Interviewer: The target is a DUF523 domain-containing protein from a Tissierellia bacterium: MKLLISACLLGTPCRYNAEALKKINLYDFELYPLCPEILGGFPTPRPPSERQDKKVVNIRGEDVSEGFYLGAHAALDFMRKENIQMALLKENSPSCGVRSIYDGSFTGRKIKGRGIFTELLLENGYRVYSENQIEILKEELDEKKKKENQSGP

The starting binder is a nanobody: QVQLVESGGGLVQAGGSLRLSCAASGRTEYIQAMGWFRQAPGKEREFVAAINWSGGSTYYADSVKGRFTISRDNAKNTVYLQMNSLKPEDTAVYYCAAGLVGAGPSYTSLLFPYWGQGTQVTVSS

Folding the sequences together gives this model.
């Protein structure tokens, strides 16, 4: 089963719940670690960015939306070319947030919302999970294994 | 799809040198890092060295620091591993790997979706 994963969940520096990932064996997947922001032309490291409605602004006050949208579309193109149907993305990211994002004030405040890449994937019918939804992802894996064993009409 | 082709393996006496090459072809525009892993018989695959495409930062396993040098030729989409002062414990199949994100000080084989078929390096005493 192919799975696109936010690369920071695999040991690049970012804030995430590492114990949640221990609940699933990532070696059960054909993993494709990727960062939409790097595909959009941003360097590592880069100024922190937060989403403001349809725009993305970095901590210096610059509008960086174009790179975020370019990166999201490049990542979607990659998924299409590699026939990847599922993604495990980093919660609270302006690109990858699944249920929550920072609110654009750079104060640590979170709101319900989605990152640019997550929104694009959901609009195109892809399955998207965050590190906070590992149990749901595990259920999807177990259900696929059952279907492969049953070979039903 | 990315194809990785290794070359340069062989038999060498302890204290000798070998240079491994790995050429990348296919959809190489997404590659952000390349590197080398190795696997000795009965052991798990272990990290050897990696180099980032942007900036050229390099990383080495402690067991090879000072003896091995990773380098790249961007025009040829090729990475090299210069292995000097070889020891019998360096005997392994050496695999080239390519990743979609930059290598860092904390790296695992999970970060590399693309792998070559491997080239045997044998160091005799």
């Amino acid at each position: 089963m192919k799975l696109l994963i936010s690369a920071c969940l695999l040991g690049t520096p970012c804030r995430y719940n590492a114990e949640a990932l221990k609940k699933i064996n990532l070696y059960d997947f054909e993993l494709y670690p990727l960062c939409p922001e790097i595909l959009g032309g941003f360097p590592t490291p880069r100024p922190p960015s937060e989403r403001q409605d349809k725009k993305v602004v970095n901590i210096r006050g610059e509008d960086v939306s174009e790179g975020f949208y370019l990166g999201a579309h490049a990542a979607l193109d990659f998924m299409r070319k590699e026939n990847i149907q599922m993604a495990l993305l980093k919660e609270n990211s302006p690109s990858c947030g699944v249920r929550s994002i920072y609110d654009g004030s750079f104060t640590g405040r979170k709101i319900k919302g989605r990152g640019i890449f997550t929104e694009l994937l959901l609009e195109n019918g892809y399955r998207v999970y965050s590190e906070n939804q590992i149990e749901i992802l595990k259920e999807e894996l177990d259900e696929k294994k059952k279907k492969e064993n049953q070979s039903g009409p | 799809q990315v194809q990785l082709v290794e070359s340069g393996g062989g038999l060498v006496q302890a204290g000798g040198s070998l240079r491994l090459s790995c050429a990348a072809s296919g959809r190489t525009e997404y590659i952000q890092a390349m590197g080398w892993f190795r696997q000795a018989p009965g052991k798990e695959r272990e990290f050897v060295a990696a180099i980032n495409w942007s900036g050229g930062s390099t990383y080495y396993a402690d067991s090879v620091k000072g003896r091995f040098t990773i380098s790249r030729d961007n025009a040829k989409n090729t990475v090299y591993l210069q292995m000097n002062s070889l020891k019998p414990e360096d005997t392994a199949v050496y695999y080239c790997a390519a990743g979609l994100v930059g290598a860092g000080p904390s790296y695992t084989s999970l970060l590399f979706p693309y792998w070559g078929q491997g080239t045997q390096v044998t160091v005799s005493s």

Where do they meet?

Designer: The binder's CDR3 covers a largely hydrophobic target patch including Ala7, Leu10, Tyr32, Pro33, Leu34 and Phe78, while CDR1 reaches the target's charged Asp77, Lys81 and Glu82. Numbering is sequential, not an antibody scheme. All structures and binding outcomes here are computed, not measured.

Interviewer: What about valine in place of binder Tyr30 and tryptophan in place of Leu100?

Designer: Tyr30 hydrogen-bonds to target Asp77 and touches Phe78; Leu100 lies against target Tyr32, Pro33 and Phe78. This variant is predicted to bind far worse, with no reliable pose. A lost hydrogen bond or crowding could be responsible.

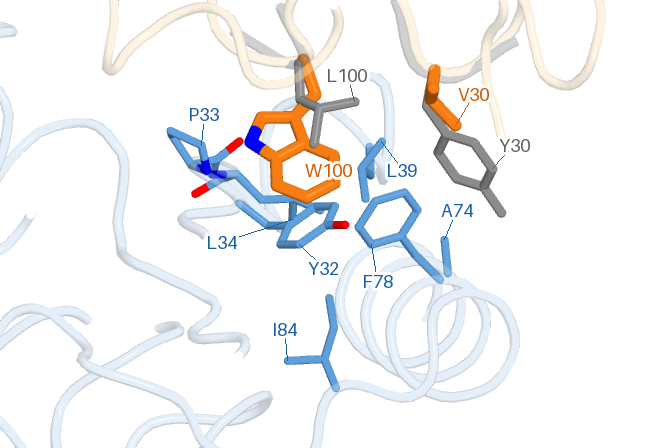
Valine and tryptophan (orange) in place of Tyr30 and Leu100 (gray), overlaid on the earlier pose near target Tyr32 and Phe78 (blue). The close-ups each come from a single predicted structure, whose polar contacts are dashed; some don't hold up in repeat predictions, and the text doesn't count them.

Interviewer: And tryptophan in place of Leu100 with lysine in place of Pro113?

Designer: Both original residues touch target Tyr32 and Pro33. Predicted binding is much worse, and the pose uncertain. Bulk and charge may both suit this patch poorly.

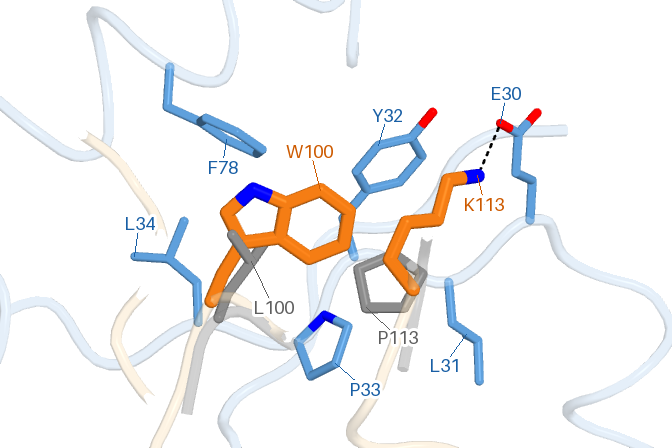
Tryptophan and lysine in place of Leu100 and Pro113, near target Tyr32 and Pro33.

Interviewer: Isoleucine in place of Val101, proline in place of Gly102?

Designer: Val101 contacts target Ala7 and Leu34; Gly102 has no stable partner. The variant is predicted to bind better and becomes the parent sequence. Ile101 keeps those contacts and Pro102 reaches target Ile38, though Leu100 loses target Pro33. Added hydrophobic surface or a stiffer loop may help.

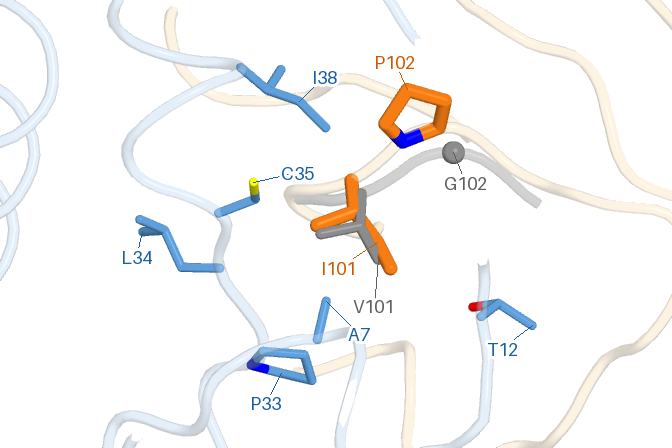
Isoleucine and proline in place of Val101 and Gly102, near target Ala7, Leu34 and Ile38.

Interviewer: Alanine in place of Gln32, glycine in place of Ser106?

Designer: Gln32 rests on target Ile38, and Ser106 grazes target Thr12. Predicted binding is about unchanged, so the parent sequence stays. Both contacts vanish, suggesting they contribute little.

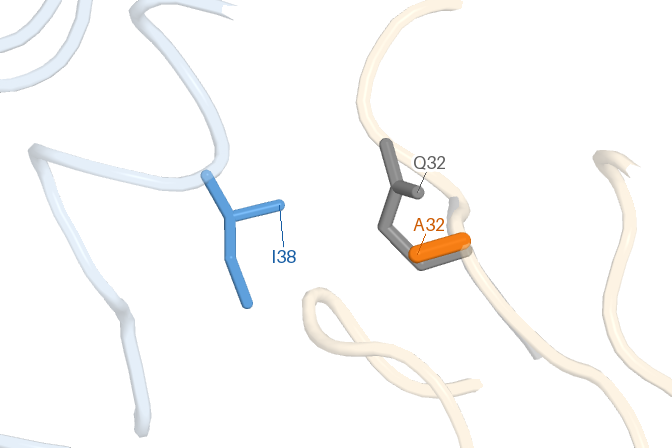
Alanine in place of Gln32, near target Ile38.

Interviewer: How about alanine in place of Ser106 and isoleucine in place of Pro113?

Designer: Ser106 skims target Thr12; Pro113 meets target Tyr32 and Pro33. This pair is predicted to bind worse. Ile113 keeps proline's partners, but binder Arg27 loses its salt bridge to target Glu82, and Tyr30 trades target Phe78 for Ala74. Proline's rigidity may help position the binder.

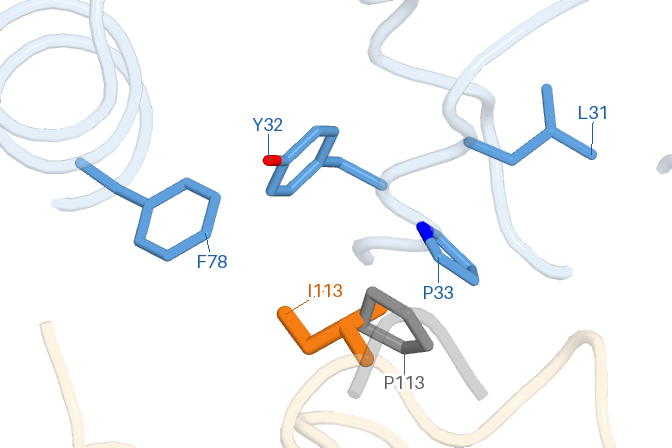
Isoleucine in place of Pro113, near target Tyr32 and Pro33.

Interviewer: Leucine in place of both Gln32 and Trp53?

Designer: Gln32 touches target Ile38; Trp53, in CDR2, makes no lasting contact. Predicted binding is better, and both mutations join the parent sequence. Leu32 only brushes Ile38 and Leu53 has no partner, while binder Tyr114 gains a hydrogen bond to target Glu82. The benefit may be indirect.

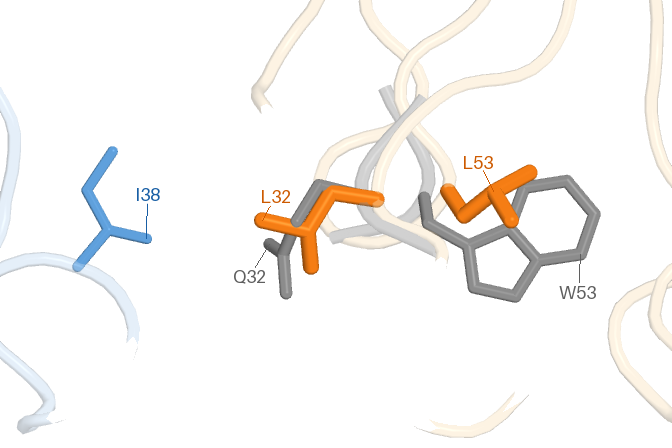
Leucine in place of Gln32 and Trp53, with target Ile38.

Interviewer: Leucine in place of Ile101, valine in place of Leu111?

Designer: Ile101 sits against target Ala7 and Leu34, Leu111 against target Leu10. The variant is predicted to bind worse. Those contacts survive, and Leu100 and Leu101 gain target Pro33, but Arg27's salt bridge breaks. Reshaping these side chains may shift the binder.

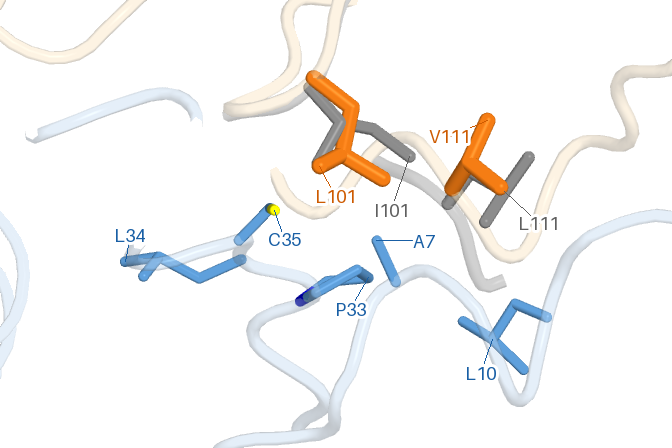
Leucine and valine in place of Ile101 and Leu111, near target Ala7, Leu10 and Leu34.

Interviewer: What about lysine in place of Arg27 and threonine in place of Pro102?

Designer: Besides bridging to target Glu82, Arg27 lies along target Lys81 and hydrogen-bonds to its backbone; Pro102 covers target Ile38. The prediction is far worse binding. Lys27 and Thr102 merely graze Lys81 and Ile38, and Leu100 loses target Tyr32, although binder Glu29 gains a salt bridge to Lys81. Arginine's hydrogen bonding, proline's ring or both probably matter.

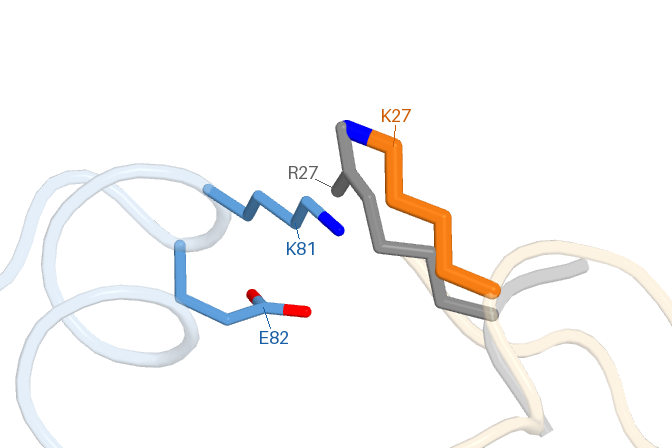
Lysine in place of Arg27, near target Lys81 and Glu82.

Interviewer: Aspartate in place of Ser109, proline in place of Leu111?

Designer: Ser109 brushes target Tyr27; Leu111 contacts target Leu10. It is predicted to bind about equally, so neither mutation is kept. Pro111 moves to target Leu31 and Pro33, while binder Leu110 loses Tyr27. Gains and losses may cancel.

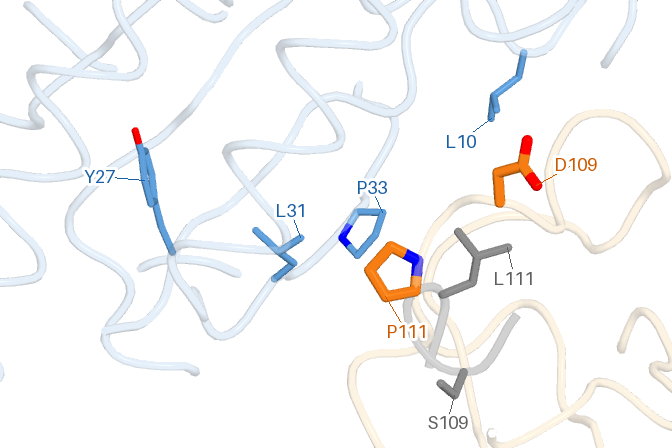
Aspartate and proline in place of Ser109 and Leu111, near target Tyr27, Leu31 and Pro33.

Interviewer: Arginine in place of Pro102, alanine in place of Leu110?

Designer: Pro102 meets target Ile38, and Leu110 target Leu26 and Tyr27. Predicted binding is far worse, without a dependable pose. Either mutation could remove useful hydrophobic packing.

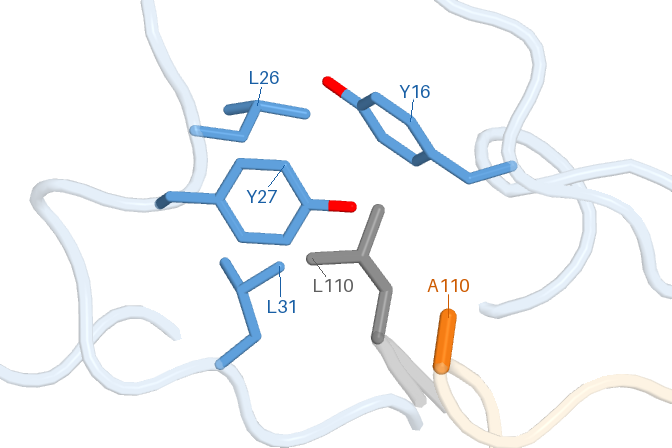
Alanine in place of Leu110, near target Leu26 and Tyr27.

Interviewer: And phenylalanine in place of Leu100 with leucine in place of Pro102?

Designer: Leu100 touches target Tyr32 and Phe78; Pro102 touches target Ile38. This variant is predicted to bind much worse and cannot be placed reliably. Both replacements are hydrophobic, so shape probably matters too.

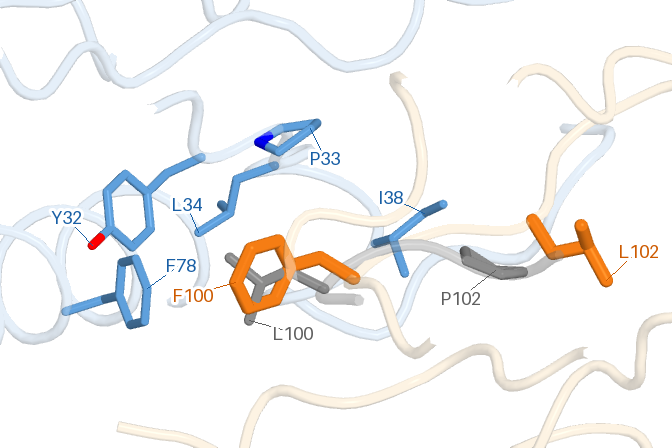
Phenylalanine and leucine in place of Leu100 and Pro102, near target Tyr32, Ile38 and Phe78.

Interviewer: Valine in place of Leu32, proline in place of Leu110?

Designer: Leu32 skims target Ile38; Leu110 leans on target Leu26 and Tyr27. Far worse binding is predicted, with the pose unresolved. Proline might distort CDR3 or forfeit leucine's packing.

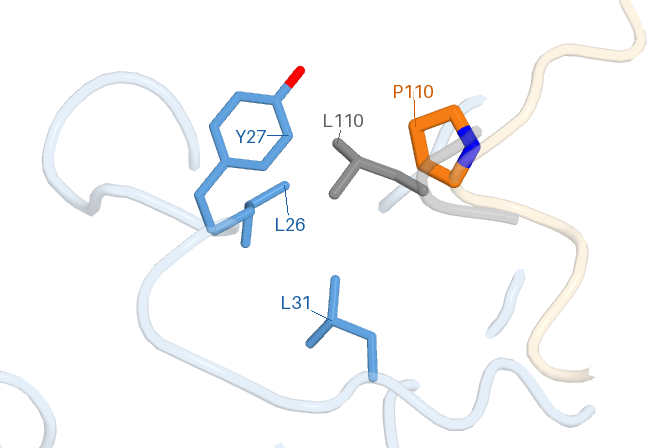
Proline in place of Leu110, near target Leu26 and Tyr27.

Interviewer: Arginine in place of Ser109, phenylalanine in place of Leu111?

Designer: Ser109 just reaches target Tyr27, and Leu111 rests on target Leu10. The pair is predicted to bind worse. Arg109 settles against Tyr27 and Phe111 retains Leu10, so the contacts don't explain the decline.

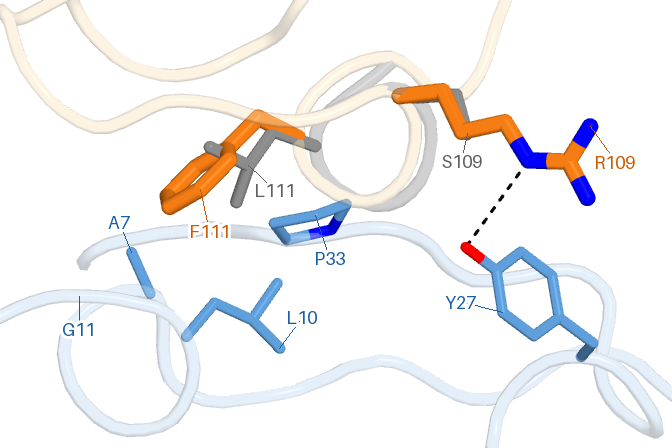
Arginine and phenylalanine in place of Ser109 and Leu111, near target Tyr27 and Leu10.

Interviewer: How about glycine in place of Ser106 and methionine in place of Tyr107?

Designer: Neither original residue now holds a target contact. The variant is predicted to bind better and becomes the parent sequence. The replacements make no stable contacts either; an effect on loop conformation is one possibility.

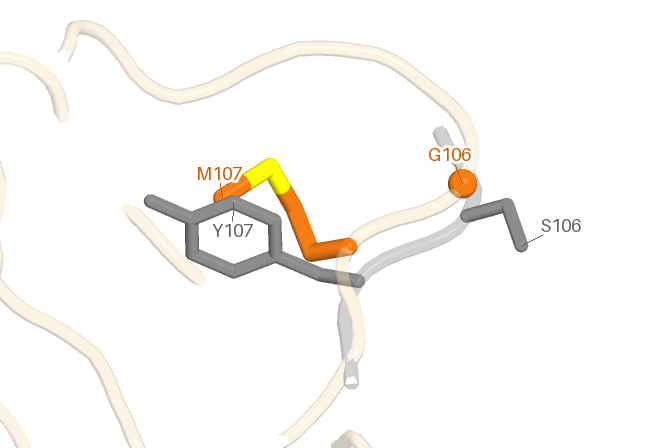
Glycine and methionine in place of Ser106 and Tyr107, with no target residue close enough to draw.

Interviewer: Phenylalanine in place of Leu32, tryptophan in place of Tyr114?

Designer: Leu32 grazes target Ile38; Tyr114 touches target Tyr32 and hydrogen-bonds to Glu82. Predicted binding is worse. Phe32 covers target Ile38 and Leu39, but Trp114 exchanges both partners for target Phe78. Losing tyrosine's hydroxyl may outweigh the added packing.

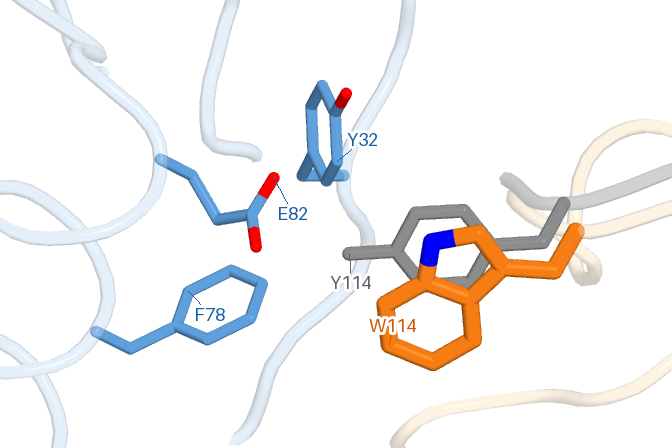
Tryptophan in place of Tyr114, near target Tyr32, Phe78 and Glu82.

Interviewer: Proline in place of Leu100, histidine in place of Ile101?

Designer: Leu100 now contacts target Tyr32, Pro33 and Phe78, and Ile101 target Ala7 and Leu34. This is predicted to bind far worse, with no trustworthy pose. A constrained backbone or a polar ring could disrupt this hydrophobic center.

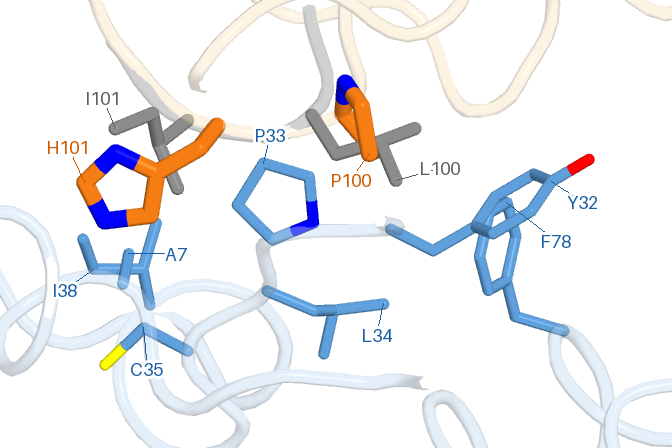
Proline and histidine in place of Leu100 and Ile101, near target Ala7, Leu34 and Phe78.

Interviewer: Which design comes out best?

Designer: The one carrying Leu32, Leu53, Ile101, Pro102, Gly106 and Met107: QVQLVESGGGLVQAGGSLRLSCAASGRTEYILAMGWFRQAPGKEREFVAAINLSGGSTYYADSVKGRFTISRDNAKNTVYLQMNSLKPEDTAVYYCAAGLIPAGPGMTSLLFPYWGQGTQVTVSS

It is predicted to bind far better than the start, with moderate confidence in the modelled interface.

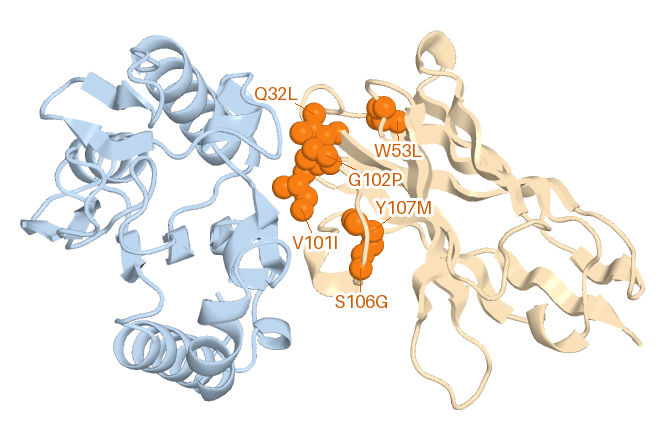
The final complex, with the target pale blue, the binder pale orange and changed side chains as orange spheres.

Interviewer: What does this target want from a binder?

Designer: The mutations come in pairs, so individual preferences are inferences. The predictions favor a closely fitted hydrophobic CDR3: Leu100 and Pro113 against target Tyr32 and Pro33, Ile101 against target Ala7 and Leu34, Pro102 against target Ile38, and leucines at 110 and 111 against target Tyr27 and Leu10. At the charged edge, they favor binder Tyr30 and Tyr114 hydrogen-bonding to target Asp77 and Glu82, with binder Arg27 beside target Lys81. They disfavor variants with aromatics or proline at binder position 100, or replacements for Pro102, Leu110 or Pro113. Binder positions with little contact, such as 53, 106 and 107, appear freer to change.